# Shaping an antibody interface with an RQC P-site tRNA stabilizing factor

The target was the RQC P-site tRNA stabilizing factor from Desulfurellales.

Target sequence: MRLDQFLKETRIIKRRTLAKQMCDEGFVLINSKKAKASYEVKIGDIIDIYFKQKKIKYRIESIPQKGTRKNEASEYYTLLGEEYYE

Starting antibody Fv: VH: QVQLVESGGGVVRPGRSLRLSCAASGFTSSKYSMNWVRQAPGKGLEWVAYISRRGKRKYYRDSVKGRFTISRDDSKNTLYLQMNSLRTEDTAVYYCARGLHSKRGGRTIDIGMDVWGLGTTVTVSS VL: DIVMTQSPLSLSVTPGEPASISCRSSQSLDFGDDSALLDWYLQKPGHSPQLLIYLASNRFSGVPDRFSGSGSGTEYTLKISRVEAEDVGVYYCMQSLMVPDTFGQGTKLEIK

In silico complex, binder last:
Amino acid sequence: MRLDQFLKETRIIKRRTLAKQMCDEGFVLINSKKAKASYEVKIGDIIDIYFKQKKIKYRIESIPQKGTRKNEASEYYTLLGEEYYE
Amino acid sequence: QVQLVESGGGVVRPGRSLRLSCAASGFTSSKYSMNWVRQAPGKGLEWVAYISRRGKRKYYRDSVKGRFTISRDDSKNTLYLQMNSLRTEDTAVYYCARGLHSKRGGRTIDIGMDVWGLGTTVTVSS
Amino acid sequence: DIVMTQSPLSLSVTPGEPASISCRSSQSLDFGDDSALLDWYLQKPGHSPQLLIYLASNRFSGVPDRFSGSGSGTEYTLKISRVEAEDVGVYYCMQSLMVPDTFGQGTKLEIK
């Protein structure tokens, strides 16, 4: 599954176009490296997402094969933590 | 009294440069993040740039990246916007705005813009 | 960019009557602990913007208590319980969760 689709399906980023934009602008890392929106995600991958004032770190636990239910979206990842820049 | 006063606006042709200044008074500028926000004639508000309290984090909207540089000189309580390669689309009133902050779990976060200047007008026309 | 959509874009209100302005975001603006990075601003005619509400529901100092904000996730509302002549202007919602910060289109409030 593409990184931008994973972010959308899990509702970490609600719109796929926004997820793609954030990847293209360098606000999303996979395993501490800038990742393209087209990156094929793997179980165990570490996602860092850079919001304006903090980054949030996730681990991929499973990969959805079809559209996720709204209440199940968080089952595909673990929130590892957050780090404020200031 | 807390105040922000912008200066340095003017009329210029496309491709030229301007430097905007924002003089802060009545507060210690190094304790606050700062923003530039612009408004084209008859249009809504558009965020332009941000600088963190320590000046180490700077963000820009995409249309000004590479052309505009936000900076601060806290010894002078002054914020700057260097605007290079100006385009007609940059025509606007430019406001500086102070970031309101809140402490949350031992961290300071920006939560809004509580003090705004009166604005300075930049007109870019051929 | 997070798209902020305001409704209505224009509002004409009889003095003393309530007003309600909605703001919808293309992304949840929640920032932990029941907080959301959403502001409301008023720009009165001929003036610079002023902060009304921060964190979706917190009234900024000096703002009259007839102004209230509510909402979470992707849906937010500014309410004015009784509109006064001094409330005329353009109201903007703004998110500061993701770069770039983005405003709604504005809602012009006028007195009938």

All structures and outcomes here were computed with a structural model, so they are plausible but untested by experiment.

## The heavy-chain loops and their neighbours

The first variant changed Y to W at position H:59 in CDR-H2 and S to N at position L:96 in CDR-L3 (H: and L: mark the sequentially numbered antibody chains; unprefixed residues are the target's). Predicted affinity fell, so the starting design remained the baseline. H:Y59 had rested against K52 and hydrogen-bonded to its backbone, while L:S96 only grazed K52 and Q53. The variant could not be placed reliably, leaving the cause unresolved.

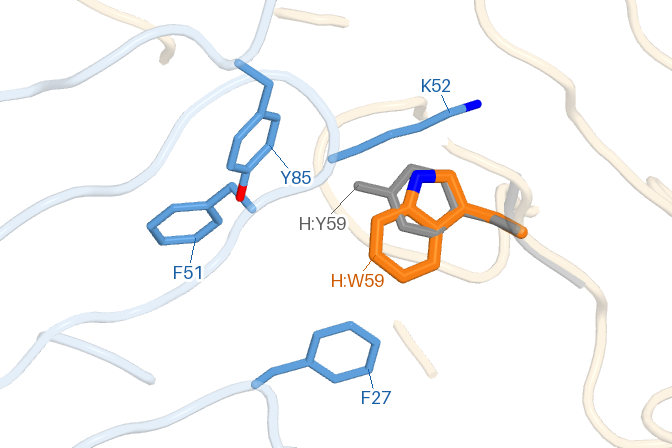
Y to W at position H:59 near F51, K52 and Y85, with the old side chain gray, the new one orange and target residues blue. The close-ups each come from a single predicted structure, whose polar contacts are dashed; the text counts only contacts that most of the models share.

Changing R to K at position H:107 in CDR-H3 left predicted affinity about level, and the baseline stood. Both long, positive side chains lay against Y84.

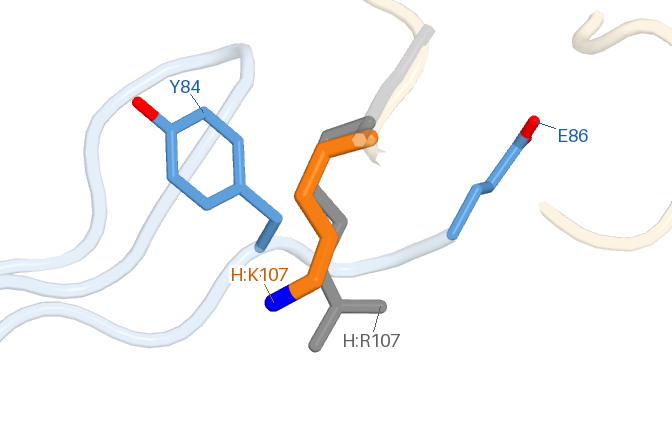
R to K at position H:107, beside Y84 and E86.

In CDR-H2, Y to K at position H:50 with Y to A at position H:59 brought a large predicted loss. Both tyrosines had flanked K52. No dependable pose emerged, but removing the rings while adding positive charge near a lysine was plausibly unfavorable.

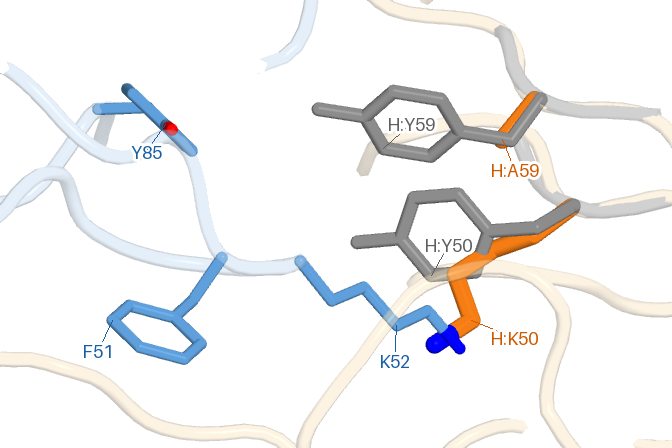
Y to K at position H:50 and Y to A at position H:59, overlaid on the baseline pose near K52.

With R to S at position H:107, predicted affinity hardly moved, and the change was not kept. Even serine reached Y84, suggesting a tolerant position, although hydrogen bonds from H:S52 to E86 and H:Y59 to K52 disappeared.

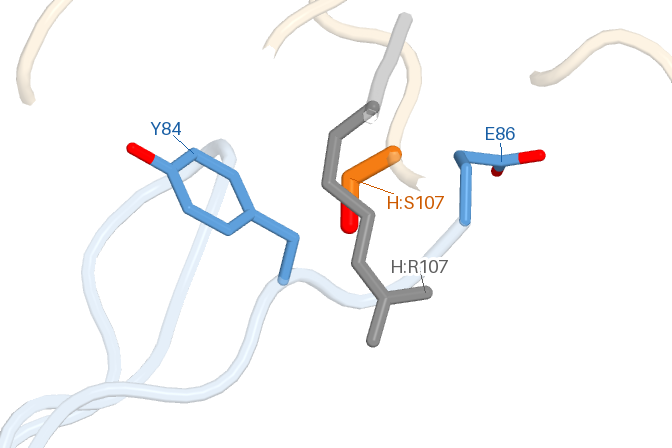
R to S at position H:107, beside Y84 and E86.

## The light-chain loops and the surface around F51 and K52

Pairing R to I at position H:57 in CDR-H2 with M to V at position L:98 in CDR-L3 made little predicted difference, so the baseline stayed. Isoleucine kept the contact with Y85 and added E86, while valine, like methionine, touched M22 and F51. The retained packing may have cushioned the loss of the H:R53 salt bridge to E86.

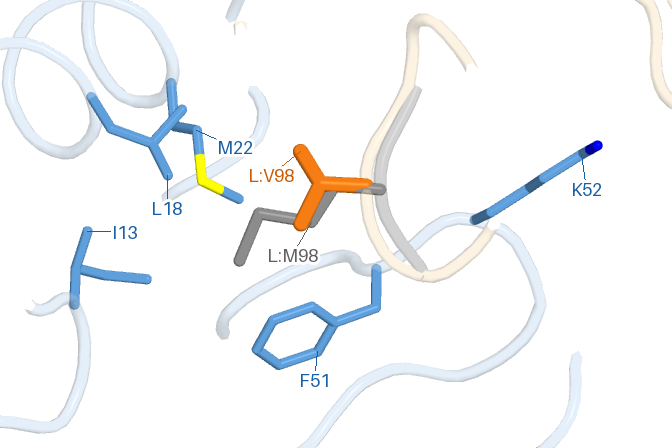
M to V at position L:98, near M22 and F51.

The next variant combined R to G at position H:53, L to R at position L:37 and D to L at position L:101. Predicted affinity fell sharply. The changes removed the salt bridges from H:R53 to E86 and L:D101 to K52, and put a charge where leucine had brushed Q53. Poorer charge matching was a reasonable explanation, though the new pose was uncertain.

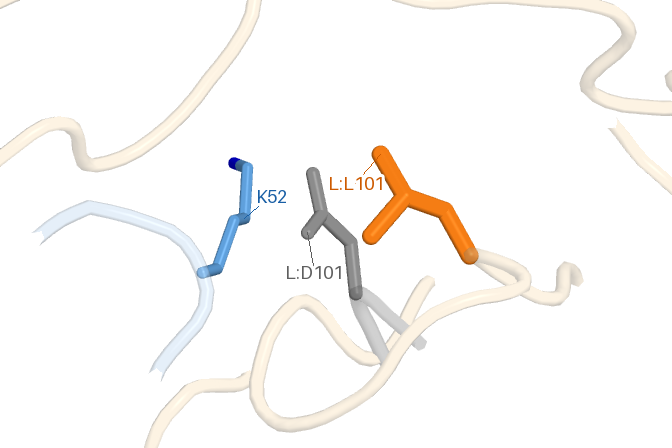
D to L at position L:101, beside K52.

R to K at position H:107 returned alongside L to E at position L:37 in CDR-L1. Predicted affinity rose, and both changes entered the baseline. Unlike leucine, glutamate hydrogen-bonded to Q53 and formed a salt bridge with K54. H:K107 touched E86 as well as Y84, and H:R104 also engaged Y84. Since the lysine alone had been neutral, the glutamate probably drove the gain.

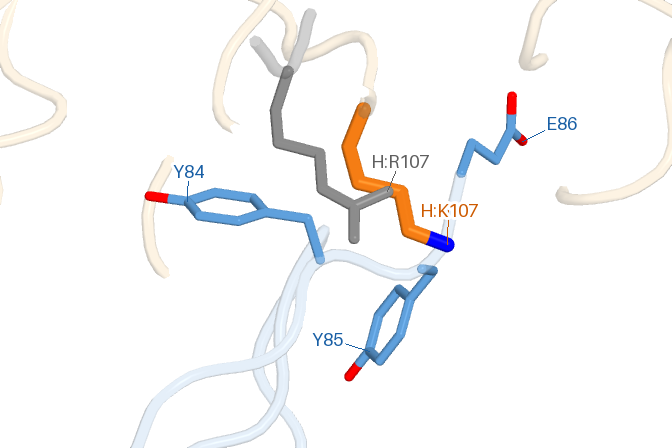
R to K at position H:107, near Y84, Y85 and E86.

Q to W at position L:27, M to K at position L:98 and V to D at position L:99 together caused a steep predicted loss. L:Q27 had hydrogen-bonded to the backbones of I12 and K14, L:M98 had nestled among L18, M22 and F51, and L:V99 had touched K52. Without a trustworthy pose, lost hydrogen bonds and charge in a hydrophobic patch remained only suspects.

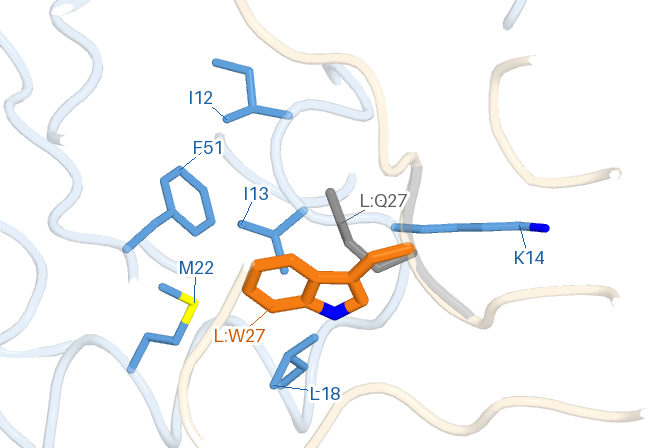
Q to W at position L:27, overlaid on the baseline pose near I12, I13 and K14.

F to L at position L:31 in CDR-L1 gave a predicted gain and was carried forward. Phenylalanine had contacted F51 and I56; leucine kept F51 and made a backbone hydrogen bond to K54. The smaller hydrophobic side chain may have let the loop settle more comfortably.

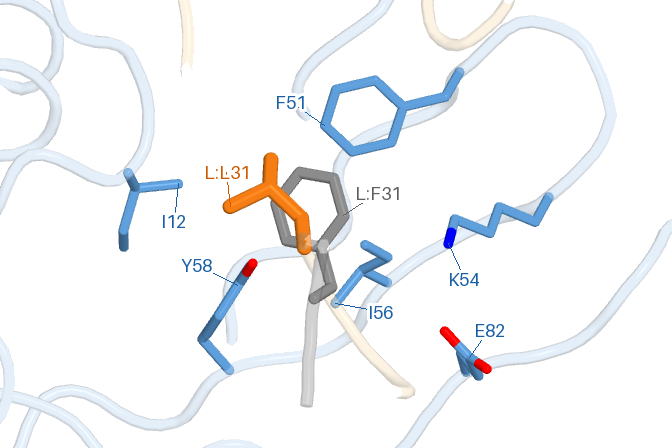
F to L at position L:31, near F51, K54 and I56.

After Y to W at position H:50 and R to T at position H:57, predicted affinity fell far below the baseline. Tryptophan retained K52 and reached Q53, but threonine merely skimmed E86. By this stage, the arginine it replaced had bonded to the K52 backbone, lain against Y85 and paired with E86. Losing that reach probably mattered, though the bulkier ring could also have contributed.

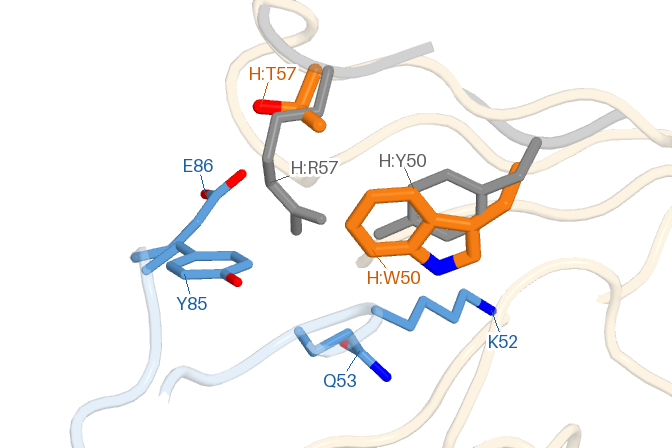
Y to W at position H:50 and R to T at position H:57, near K52, Q53, Y85 and E86.

## The strand around E82 and the hydrophobic patch

G to S at position H:55, G to S at position L:32 and D to K at position L:33 left predicted affinity essentially unchanged, and none was kept. H:55 made no lasting contact either way. L:S32 gained a hydrogen bond to E82, while L:K33 shed both aspartate's repulsion of E82 and its backbone bond to that residue. These effects may have cancelled.

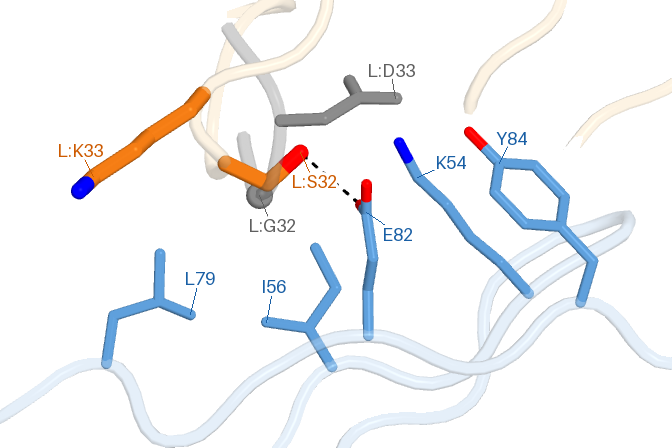
G to S at position L:32 and D to K at position L:33, near L79 and E82.

Another variant joined G to R at position H:105 in CDR-H3, D to K at position L:33 and M to F at position L:98. The predicted gain was large, and it became the baseline. Arginine bonded to the E82 backbone, where glycine had made no stable contact. Lysine lay against L79 and kept the backbone bond to E82 without the opposing negative charge. Phenylalanine touched I13 instead of L18 and retained M22 and F51, a nonpolar setting suited to a ring. No single change could be credited.

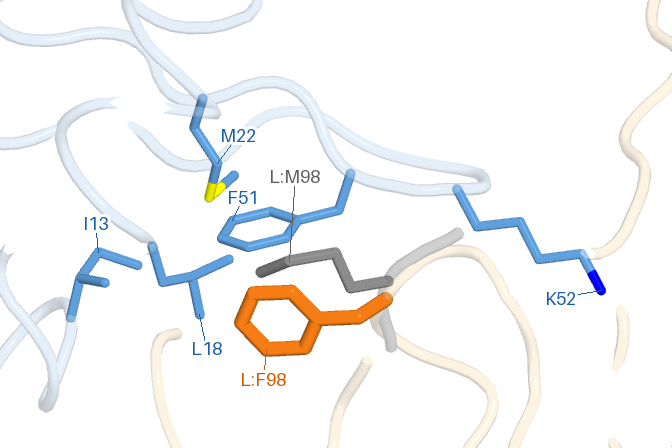
M to F at position L:98, among I13, L18, M22 and F51.

L to V at position L:31 with F to V at position L:98 made predicted affinity fall steeply. Both valines still touched F51, but L:31 exchanged I12 for I56 and moved its backbone bond from Y58 to K54, while L:98 lost I13. Hydrogen bonds to E82 and Y84 vanished elsewhere, suggesting that the shorter side chains altered how the antibody sat.

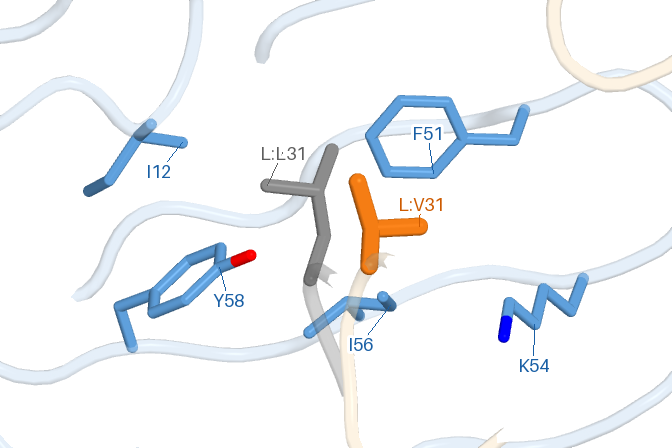
L to V at position L:31, near I12, F51, I56 and Y58.

D to T at position H:110 in CDR-H3 and S to A at position L:96 produced a large predicted loss. Threonine still hydrogen-bonded to Q53, as aspartate's backbone had, and L:96 stayed at the fringe of K52. These local contacts explained little, but farther away H:R57 lost its salt bridge, and H:R105 and H:K107 lost their bonds to the target backbone.

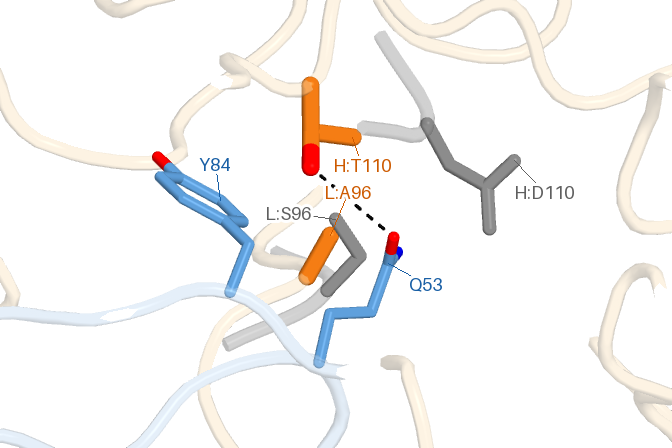
D to T at position H:110 and S to A at position L:96, with Q53 and Y84.

When Y to D at position H:50 accompanied K to L at position L:33, predicted affinity fell heavily. Aspartate replaced ring packing on K52 with a salt bridge, and leucine touched I56, L79 and E82 but lacked the backbone bond to E82. H:R104 and H:R105 formed salt bridges with E82, which apparently could not make up for the packing and backbone bonds surrendered.

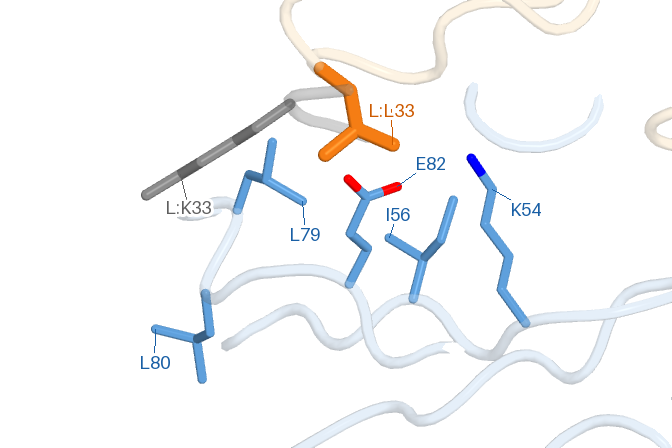
K to L at position L:33, near I56, L79 and E82.

On its own, D to R at position L:34 in CDR-L1 led to a large predicted loss. Despite sharing the charge of E82, aspartate had made a backbone bond to it, and had also packed and hydrogen-bonded with Y84. Arginine gained a salt bridge to E82 but gave up those interactions, and H:R104 and H:R105 lost contacts too. The surrounding network seemed to outweigh simple charge pairing.

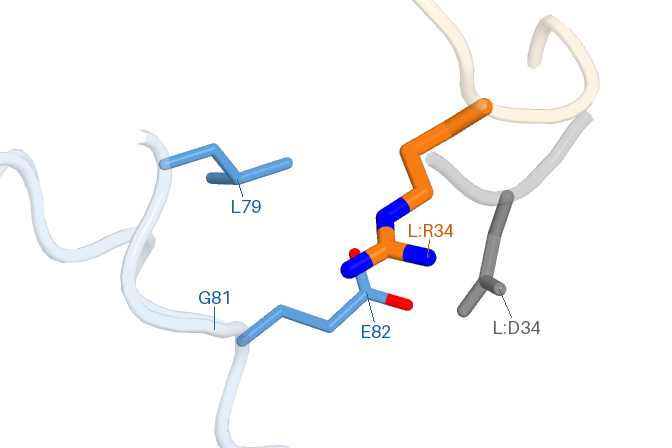
D to R at position L:34 near L79, G81 and E82, with the baseline antibody overlaid on the new pose.

## The whole interface

The best design overall carried G to R at position H:105, R to K at position H:107, F to L at position L:31, D to K at position L:33, L to E at position L:37 and M to F at position L:98. Its predicted affinity was far above that of the start, and its interface was modelled with confidence.

Final sequence: VH: QVQLVESGGGVVRPGRSLRLSCAASGFTSSKYSMNWVRQAPGKGLEWVAYISRRGKRKYYRDSVKGRFTISRDDSKNTLYLQMNSLRTEDTAVYYCARGLHSKRRGKTIDIGMDVWGLGTTVTVSS VL: DIVMTQSPLSLSVTPGEPASISCRSSQSLDLGKDSAELDWYLQKPGHSPQLLIYLASNRFSGVPDRFSGSGSGTEYTLKISRVEAEDVGVYYCMQSLFVPDTFGQGTKLEIK

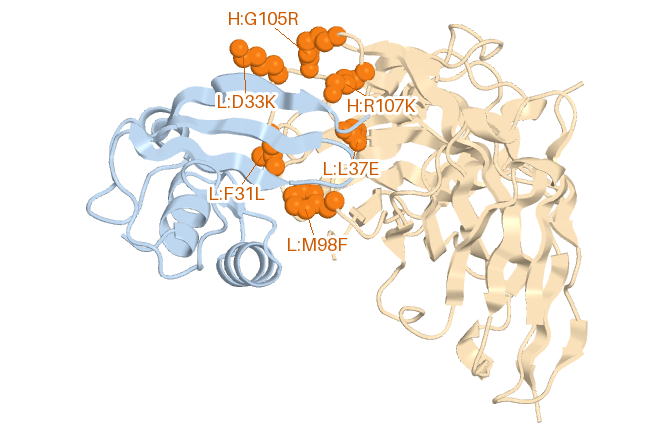
The final complex, with the target pale blue, the antibody pale orange and side chains that differ from the start as orange spheres.

The predictions favored hydrophobic side chains of the appropriate size around F51: leucine at L:31 and, as part of a combination, phenylalanine at L:98. Nearby, L:Q27 supplied hydrogen bonds to the target backbone. K52 was best enclosed by tyrosines at H:50 and H:59, valine at L:99 and an acid at L:101, with L:L97 pairing backbone to backbone.

They also favored an acid at L:37 facing Q53 and K54, and long basic side chains at H:53, H:57, H:104, H:105 and H:107 along the stretch from E82 to E86. Lysine at L:33 and aspartate at L:34 completed the hydrogen bonding there.

The predictions argued against arginine at L:34 and, less directly because changes came together, against replacing the tyrosines around K52, charging the hydrophobic patch or shrinking L:31 and L:98 at once. New salt bridges did not rescue variants that gave up established packing and backbone hydrogen bonds.